Design review of a minibinder against a Steinernema C-type lectin domain-containing protein

Target sequence: MTSCAAAFQPRRPRTPRRPRSSWRKAEGGYLPDIQSAAENSFVRLIAFQGADQRWGWLPWIGAYTDTPGTPSNDQLQWQWEDGMPMTYTNWCPMNPSGYWERCVQMLSDNCPICGNQFRMGCWNNIGCESQLPYVCKRPTN

Starting binder sequence: MKNEYEVAVPIKNNKNKKELTKEQKKRLEELLTEFLKNGGKDKELFDEAQQLIKEGSFSYSEADDGYERYRIEVE

Modelled complex:
Amino acid sequence: MTSCAAAFQPRRPRTPRRPRSSWRKAEGGYLPDIQSAAENSFVRLIAFQGADQRWGWLPWIGAYTDTPGTPSNDQLQWQWEDGMPMTYTNWCPMNPSGYWERCVQMLSDNCPICGNQFRMGCWNNIGCESQLPYVCKRPTN
Amino acid sequence: MKNEYEVAVPIKNNKNKKELTKEQKKRLEELLTEFLKNGGKDKELFDEAQQLIKEGSFSYSEADDGYERYRIEVE
Repeated sequence: MTSCAAAFQPRRPRTPRRPRSSWRKAEGGYLPDIQSAAENSFVRLIAFQGADQRWGWLPWIGAYTDTPGTPSNDQLQWQWEDGMPMTYTNWCPMNPSGYWERCVQMLSDNCPICGNQFRMGCWNNIGCESQLPYVCKRPTN
Repeated sequence: MKNEYEVAVPIKNNKNKKELTKEQKKRLEELLTEFLKNGGKDKELFDEAQQLIKEGSFSYSEADDGYERYRIEVE
């Protein structure tokens, strides 16, 4: 079985370049687009680990921004890596925040140190350099 | 549309989990399939699946890259 897109393989540098093109070189899949609350709950469930969880250990999902320059938060354009339309969102309160955090993680586990506003299943934007868990998604037909 | 999901967890995050038995893996796949079929709202299915994931893993490693991976096929 082919694993997920190489852009999130651990062989990426810990302080990586922002490798836009490598996000689409999936080995049979992409980081997930999420199109419904049902799918959001499913991704949260399969990415759950039940262990020590911290900001740097919550899983990637396929949302990203490559809006150039230093845009304000409301100028950021968020996209799915697999090119699907972004019609469903589940941002944590006060997110997205900060143009320097261009990748997105999901709160798949309780995160006691993260603060009260971060509820299970919501999305937080974060820098792209961390070694995080991830889910890959691909159609089978 | 059918989808296949693969979960990758850094080995450092998945410390000391024991591999699930064949029966537990089959049960987990059944729970996940039914959960998605029912619109992702069935708390009992969610809780049972989550408990199995918490108790163990059915991971495999495709490469020596610091990650463990497992595949979940659902409709």

All structures and binding effects here were computed rather than measured, and experiments might show otherwise.

1. The predicted binding change for E4I, F46N and Q50R together was a decrease. On the binder's first strand, I4 kept the backbone hydrogen bond to target R138 but lost the salt bridge. On its second helix, N46 gave up the packing against target L45, while R50 still lay against target L45 and F48. Losing either the charge pair or the hydrophobic cover could have been responsible.

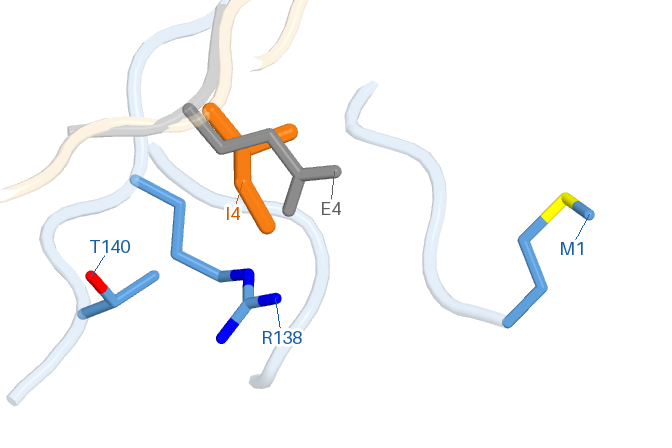
E4I is shown with the old side chain in gray, the new one in orange, and target M1, R138 and T140 in blue. Only one of the repeated predictions is pictured each time, with dashes for its possible hydrogen bonds; some don't hold up in repeat predictions, and the text doesn't count them.

2. Engineered into the starting design, Y67F tightened predicted binding, and this mutant became the baseline. The second-strand tyrosine had touched target Q131, L132 and Y134 and hydrogen-bonded to the L132 backbone. Without its hydroxyl, the ring lay against target P19 and P133 instead. Binder E4 also reached target W23, and binder E6 bonded to target S21 and S22. Phenylalanine may have been freer to settle against nonpolar surface.

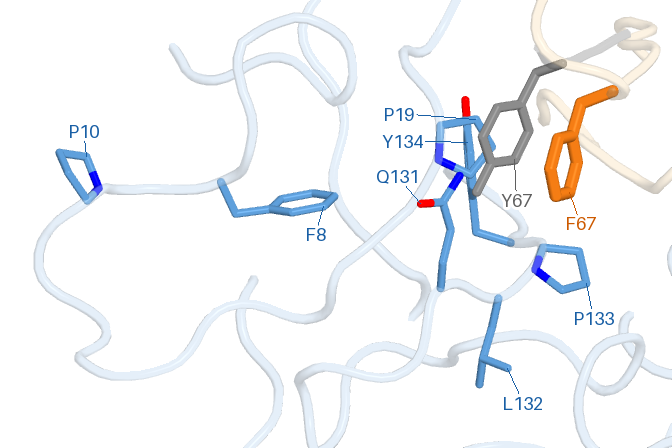
Y67F is shown among target P19, Q131, L132, P133 and Y134.

3. The K2H, E4Y, R69L mutant was dropped, with far weaker predicted binding. H2 added contact with target T140, but Y4 lost the salt bridge to target R138 and the packing against target W23. On the second strand, L69 lost arginine's hydrogen bond to the target R20 backbone. Removing the acid at position 4 was again a plausible cause, though it was not isolated.

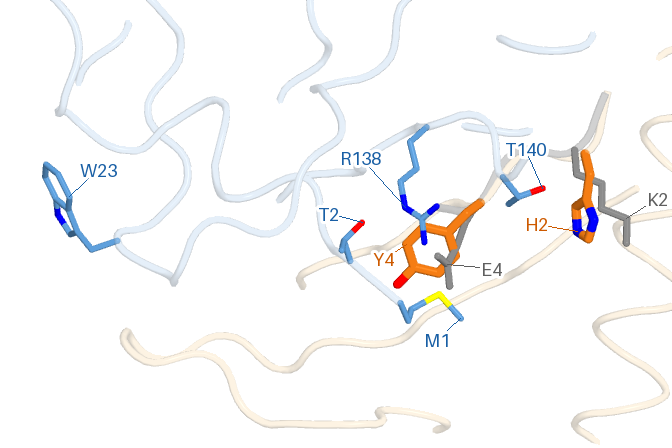
E4Y and K2H are shown with target M1, W23, R138 and T140.

4. My read on E4R, E6R and I72M was probably a large loss in predicted affinity. The mutant could not be placed reliably on the target. In the baseline, E4 had paired with target R138, E6 had bonded to target S21 and S22, and I72 had touched target I46. Reversing neighboring charges on the first strand could have brought repulsion from R138.

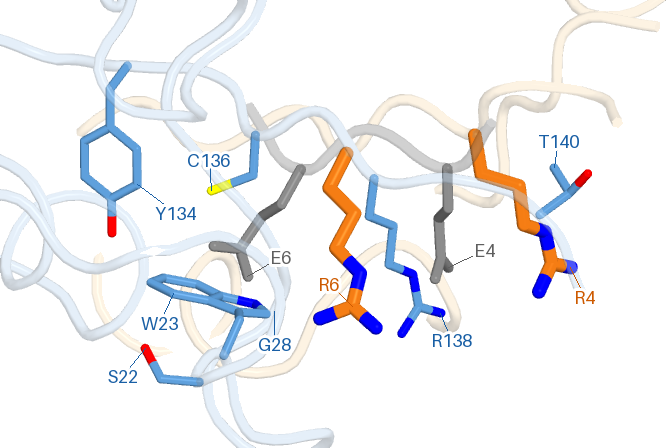
E6R and E4R are shown with target S22, W23, C136 and R138.

5. For Y5W, V7M and F46W, the computed change was a large decrease in binding. On the first strand, W5 lost tyrosine's contacts with target I46 and V135, while M7 spread across more of the target helix. W46 still touched target R44 and L45. The binder shifted: its K2 lost the backbone bond to target T140, and its E6 replaced E4 opposite target R138. The added bulk may have pushed the strand out of register.

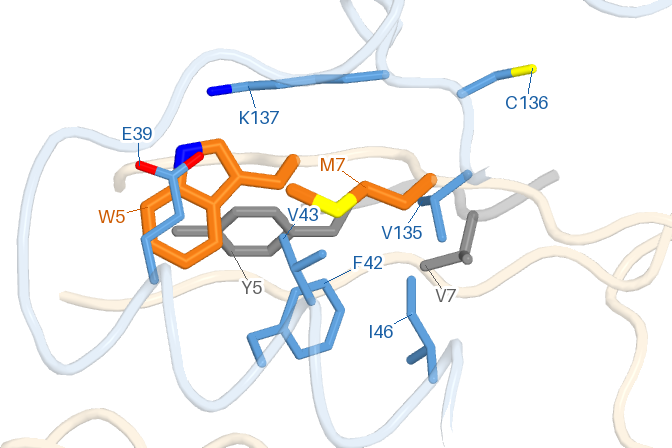
V7M and Y5W are shown with target E39, F42, I46, V135 and K137, with the old binder laid onto the new pose.

6. Introduced into the baseline, E6L loosened modelled binding. Leucine kept the backbone pairing with target C136 and the contact with target W23, but could not make glutamate's hydrogen bonds to target S21 and S22. Binder F67 and R69 also let go of target P19 and R20, respectively. This suggested that a polar side chain suited the position better.

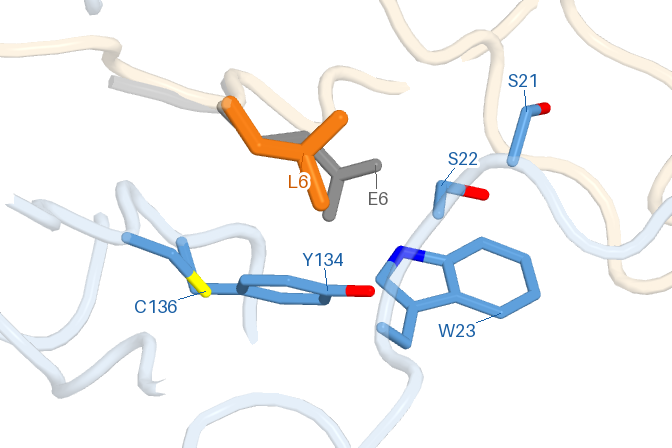
E6L is shown beside target S21, S22, W23 and C136.

7. The V9I mutant was set aside, as it was predicted to bind worse. Both side chains rested against target Q49 from the first strand. Elsewhere, binder V7 lost touch with target V135 and binder L36 reached target A38. These small differences did not explain the result.

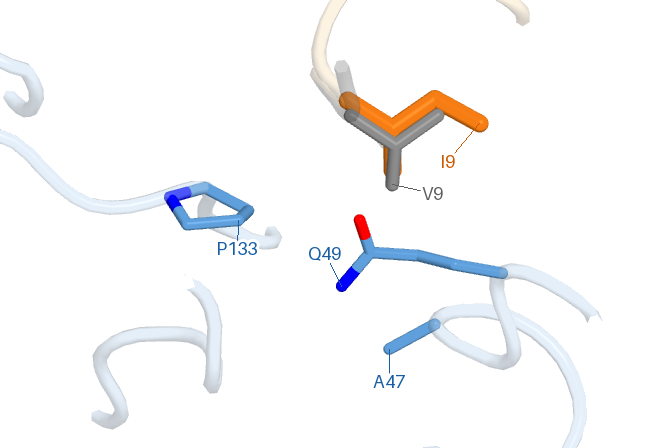
V9I is shown with target A47, Q49 and P133.

8. I read R69Y as a probable loss in computed affinity. Tyrosine preserved arginine's hydrogen bond to the target R20 backbone and added packing against target R20 and S21. The substitution removed a positive charge, but the contacts offered no clear reason for the decline.

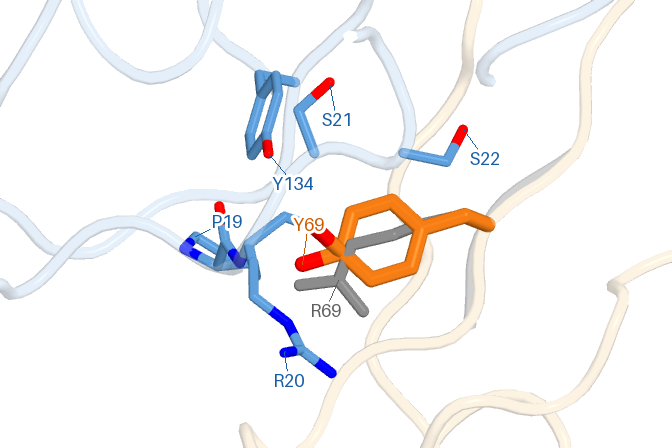
R69Y is shown near target P19, R20, S21 and Y134.

9. The predicted effect of N13M on binding was a decrease. The asparagine, in a binder loop, had made no lasting contact, whereas methionine reached target W57 and P133. Meanwhile binder E4 lost target W23, and binder E6 lost its bonds to target S21 and S22. Contact was traded between regions, though whether that caused the decline was unclear.

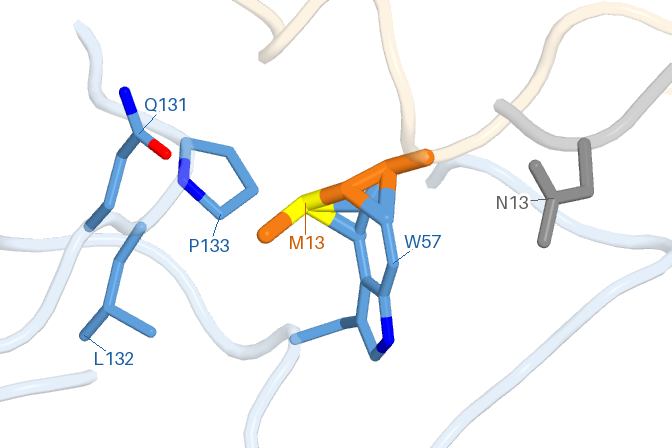
N13M is shown with target W57, Q131, L132 and P133, with the old binder laid onto the new pose.

10. Built into the baseline, Y5I, A8L and V9T greatly loosened predicted binding, leaving no dependable bound arrangement. Y5 had spanned target F42, I46, V135 and K137, A8 had paired with and lain against target Y134, and V9 had touched target Q49. Losing the aromatic ring or crowding position 8 could have disrupted the strand, but the effects were inseparable.

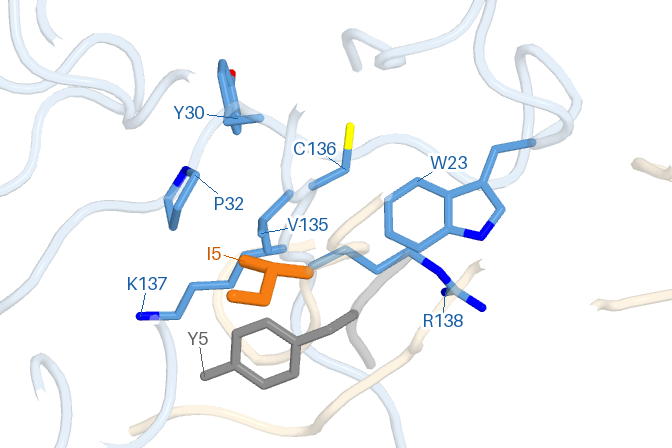
Y5I is shown with target V135, C136, K137 and R138, with the mutant laid onto the earlier design's pose.

11. The E4K mutant was discarded for weaker predicted binding. Lysine retained the backbone bond to target R138 and the packing against target W23 and R138, but put a positive charge beside that arginine in place of the salt bridge. This single substitution gave the clearest evidence that position 4 favored an acid, in agreement with the combinations containing I4, Y4 and R4.

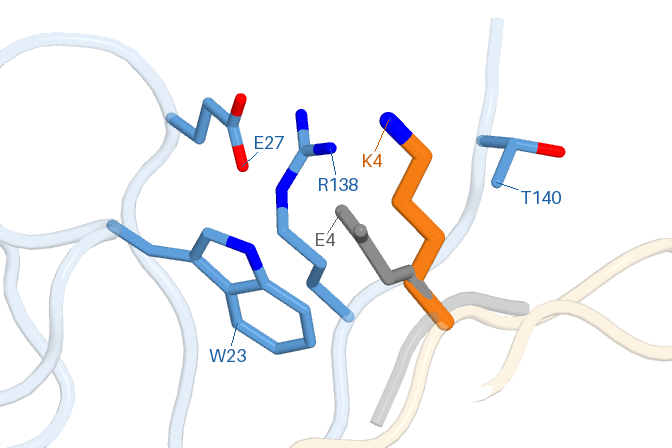
E4K is shown with target W23, E27, R138 and T140.

12. My assessment of N3I, V9I and L36H was a probable gain in predicted affinity, and all three joined Y67F in the baseline. On the first strand, N3 had only grazed the target, whereas I3 packed against target K137. I9 still touched target Q49, and H36, on the first helix, still touched target F42. Binder M1, Y5 and N13 gained contacts with target P139, E39 and W57, respectively. Binder E6 lost its bonds to target S21 and S22, so those were apparently dispensable. Since V9I alone had fared worse, N3I, L36H or the combination presumably supplied the benefit.

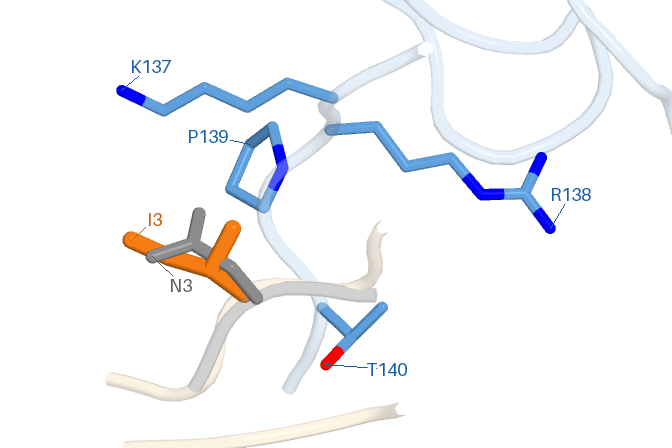
N3I is shown beside target K137, R138, P139 and T140.

13. For N13M on the new baseline, the computed binding change was essentially none, and N13 stayed. This time asparagine already touched target W57 and hydrogen-bonded to target Q49. Methionine exchanged that bond for packing against target Q49 and P133 while keeping W57, perhaps an even trade. Its earlier cost evidently depended on the surrounding design.

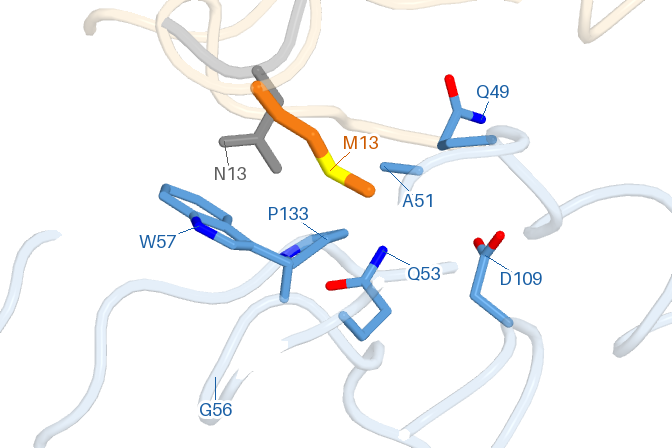
N13M is shown among target Q49, G56, W57 and P133.

14. Added to the baseline, N13Y, H36Y and Q50L loosened modelled binding. Y13 hydrogen-bonded to the target G56 backbone instead of target Q49, and lay against target W57 and P133. Y36 stayed on target F42, and L50 on target L45 and F48. Peripheral contacts disappeared, including binder M1 with target P139 and binder F67 with target Q131, but no single substitution could be blamed.

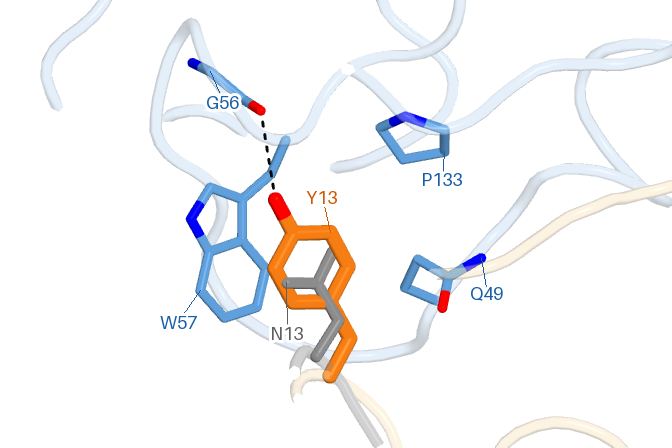
N13Y is shown with target Q49, G56, W57 and P133.

15. The V74I mutant was dropped, since it was expected to bind worse. Either residue touched target F42 from the second strand. Nearby, binder I72 moved from target F42 to I46, and binder R71 lost target M1. The extra methyl group may have disturbed an already snug fit around F42.

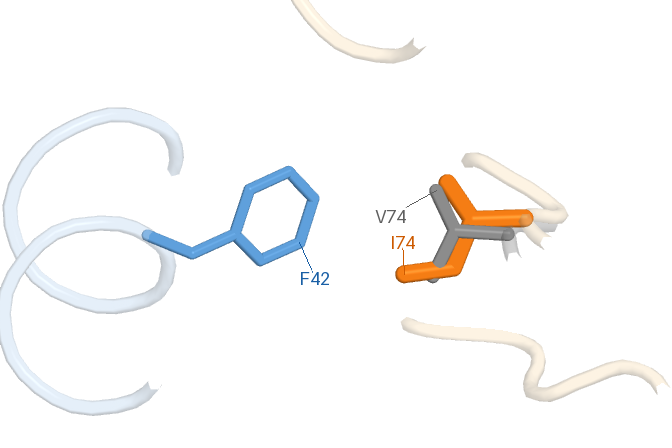
V74I is shown against target F42.

16. My read on F35Y was probably no real difference in predicted affinity, and F35 remained. Both rings reached from the first helix to target S41, F42 and L45, and tyrosine added a hydrogen bond to S41. That bond may only have repaid the cost of taking the hydroxyl out of water.

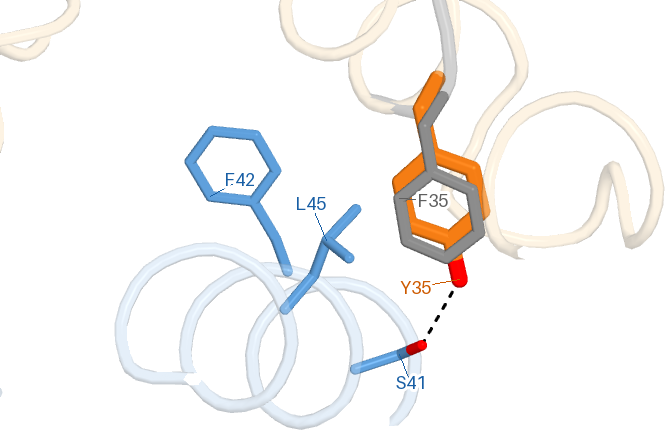
F35Y is shown with target S41, F42 and L45.

17. The predicted binding change for R69Y on this baseline was negligible, and R69 was retained. Arginine now hydrogen-bonded to target Y134, a bond that tyrosine exchanged for packing against target S21. Binder E6 and R71 also picked up target W23, possibly offsetting the loss. Tyrosine thus brought no advantage in either background.

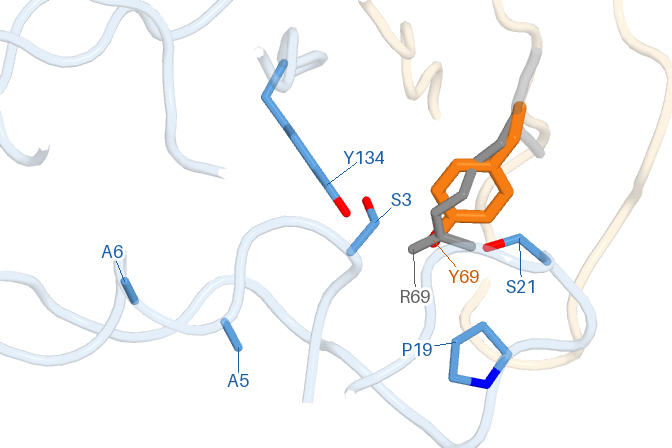
R69Y is shown near target S3, P19, S21 and Y134.

The best design was mutant 12, carrying N3I, V9I, L36H and Y67F. It was predicted to bind far better than the starting design, and its interface was modelled with confidence.

Final binder sequence: MKIEYEVAIPIKNNKNKKELTKEQKKRLEELLTEFHKNGGKDKELFDEAQQLIKEGSFSYSEADDGFERYRIEVE

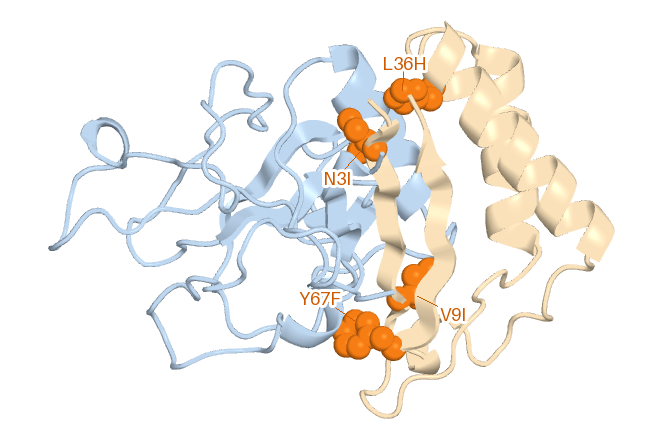
The whole final complex is shown with the target in pale blue, the binder in pale orange, and the side chains that differ from the start as orange spheres.

The predictions favored a binder strand paired along the target's edge, with backbone bonds from binder K2, E4, E6 and A8 to target T140, R138, C136 and Y134, respectively. On that strand they favored an acid at position 4 and glutamate over leucine at 6. Tyrosine at 5 and compact residues at 7 and 8 looked worth keeping, though they were changed only in combinations. Beside the strand, binder L32, F35, F46, I53, I72 and V74 gave hydrophobic cover to target F42, L45, I46 and F48. Phenylalanine was preferred to tyrosine at binder position 67, and valine to isoleucine at 74, while I3, I9 and H36 were supported only as a set.

The predictions disfavored positive charge at binder position 4 and combinations that added bulk to the middle of the paired strand. Extra contacts from binder positions 13, 35 and 69 did not by themselves improve predicted binding.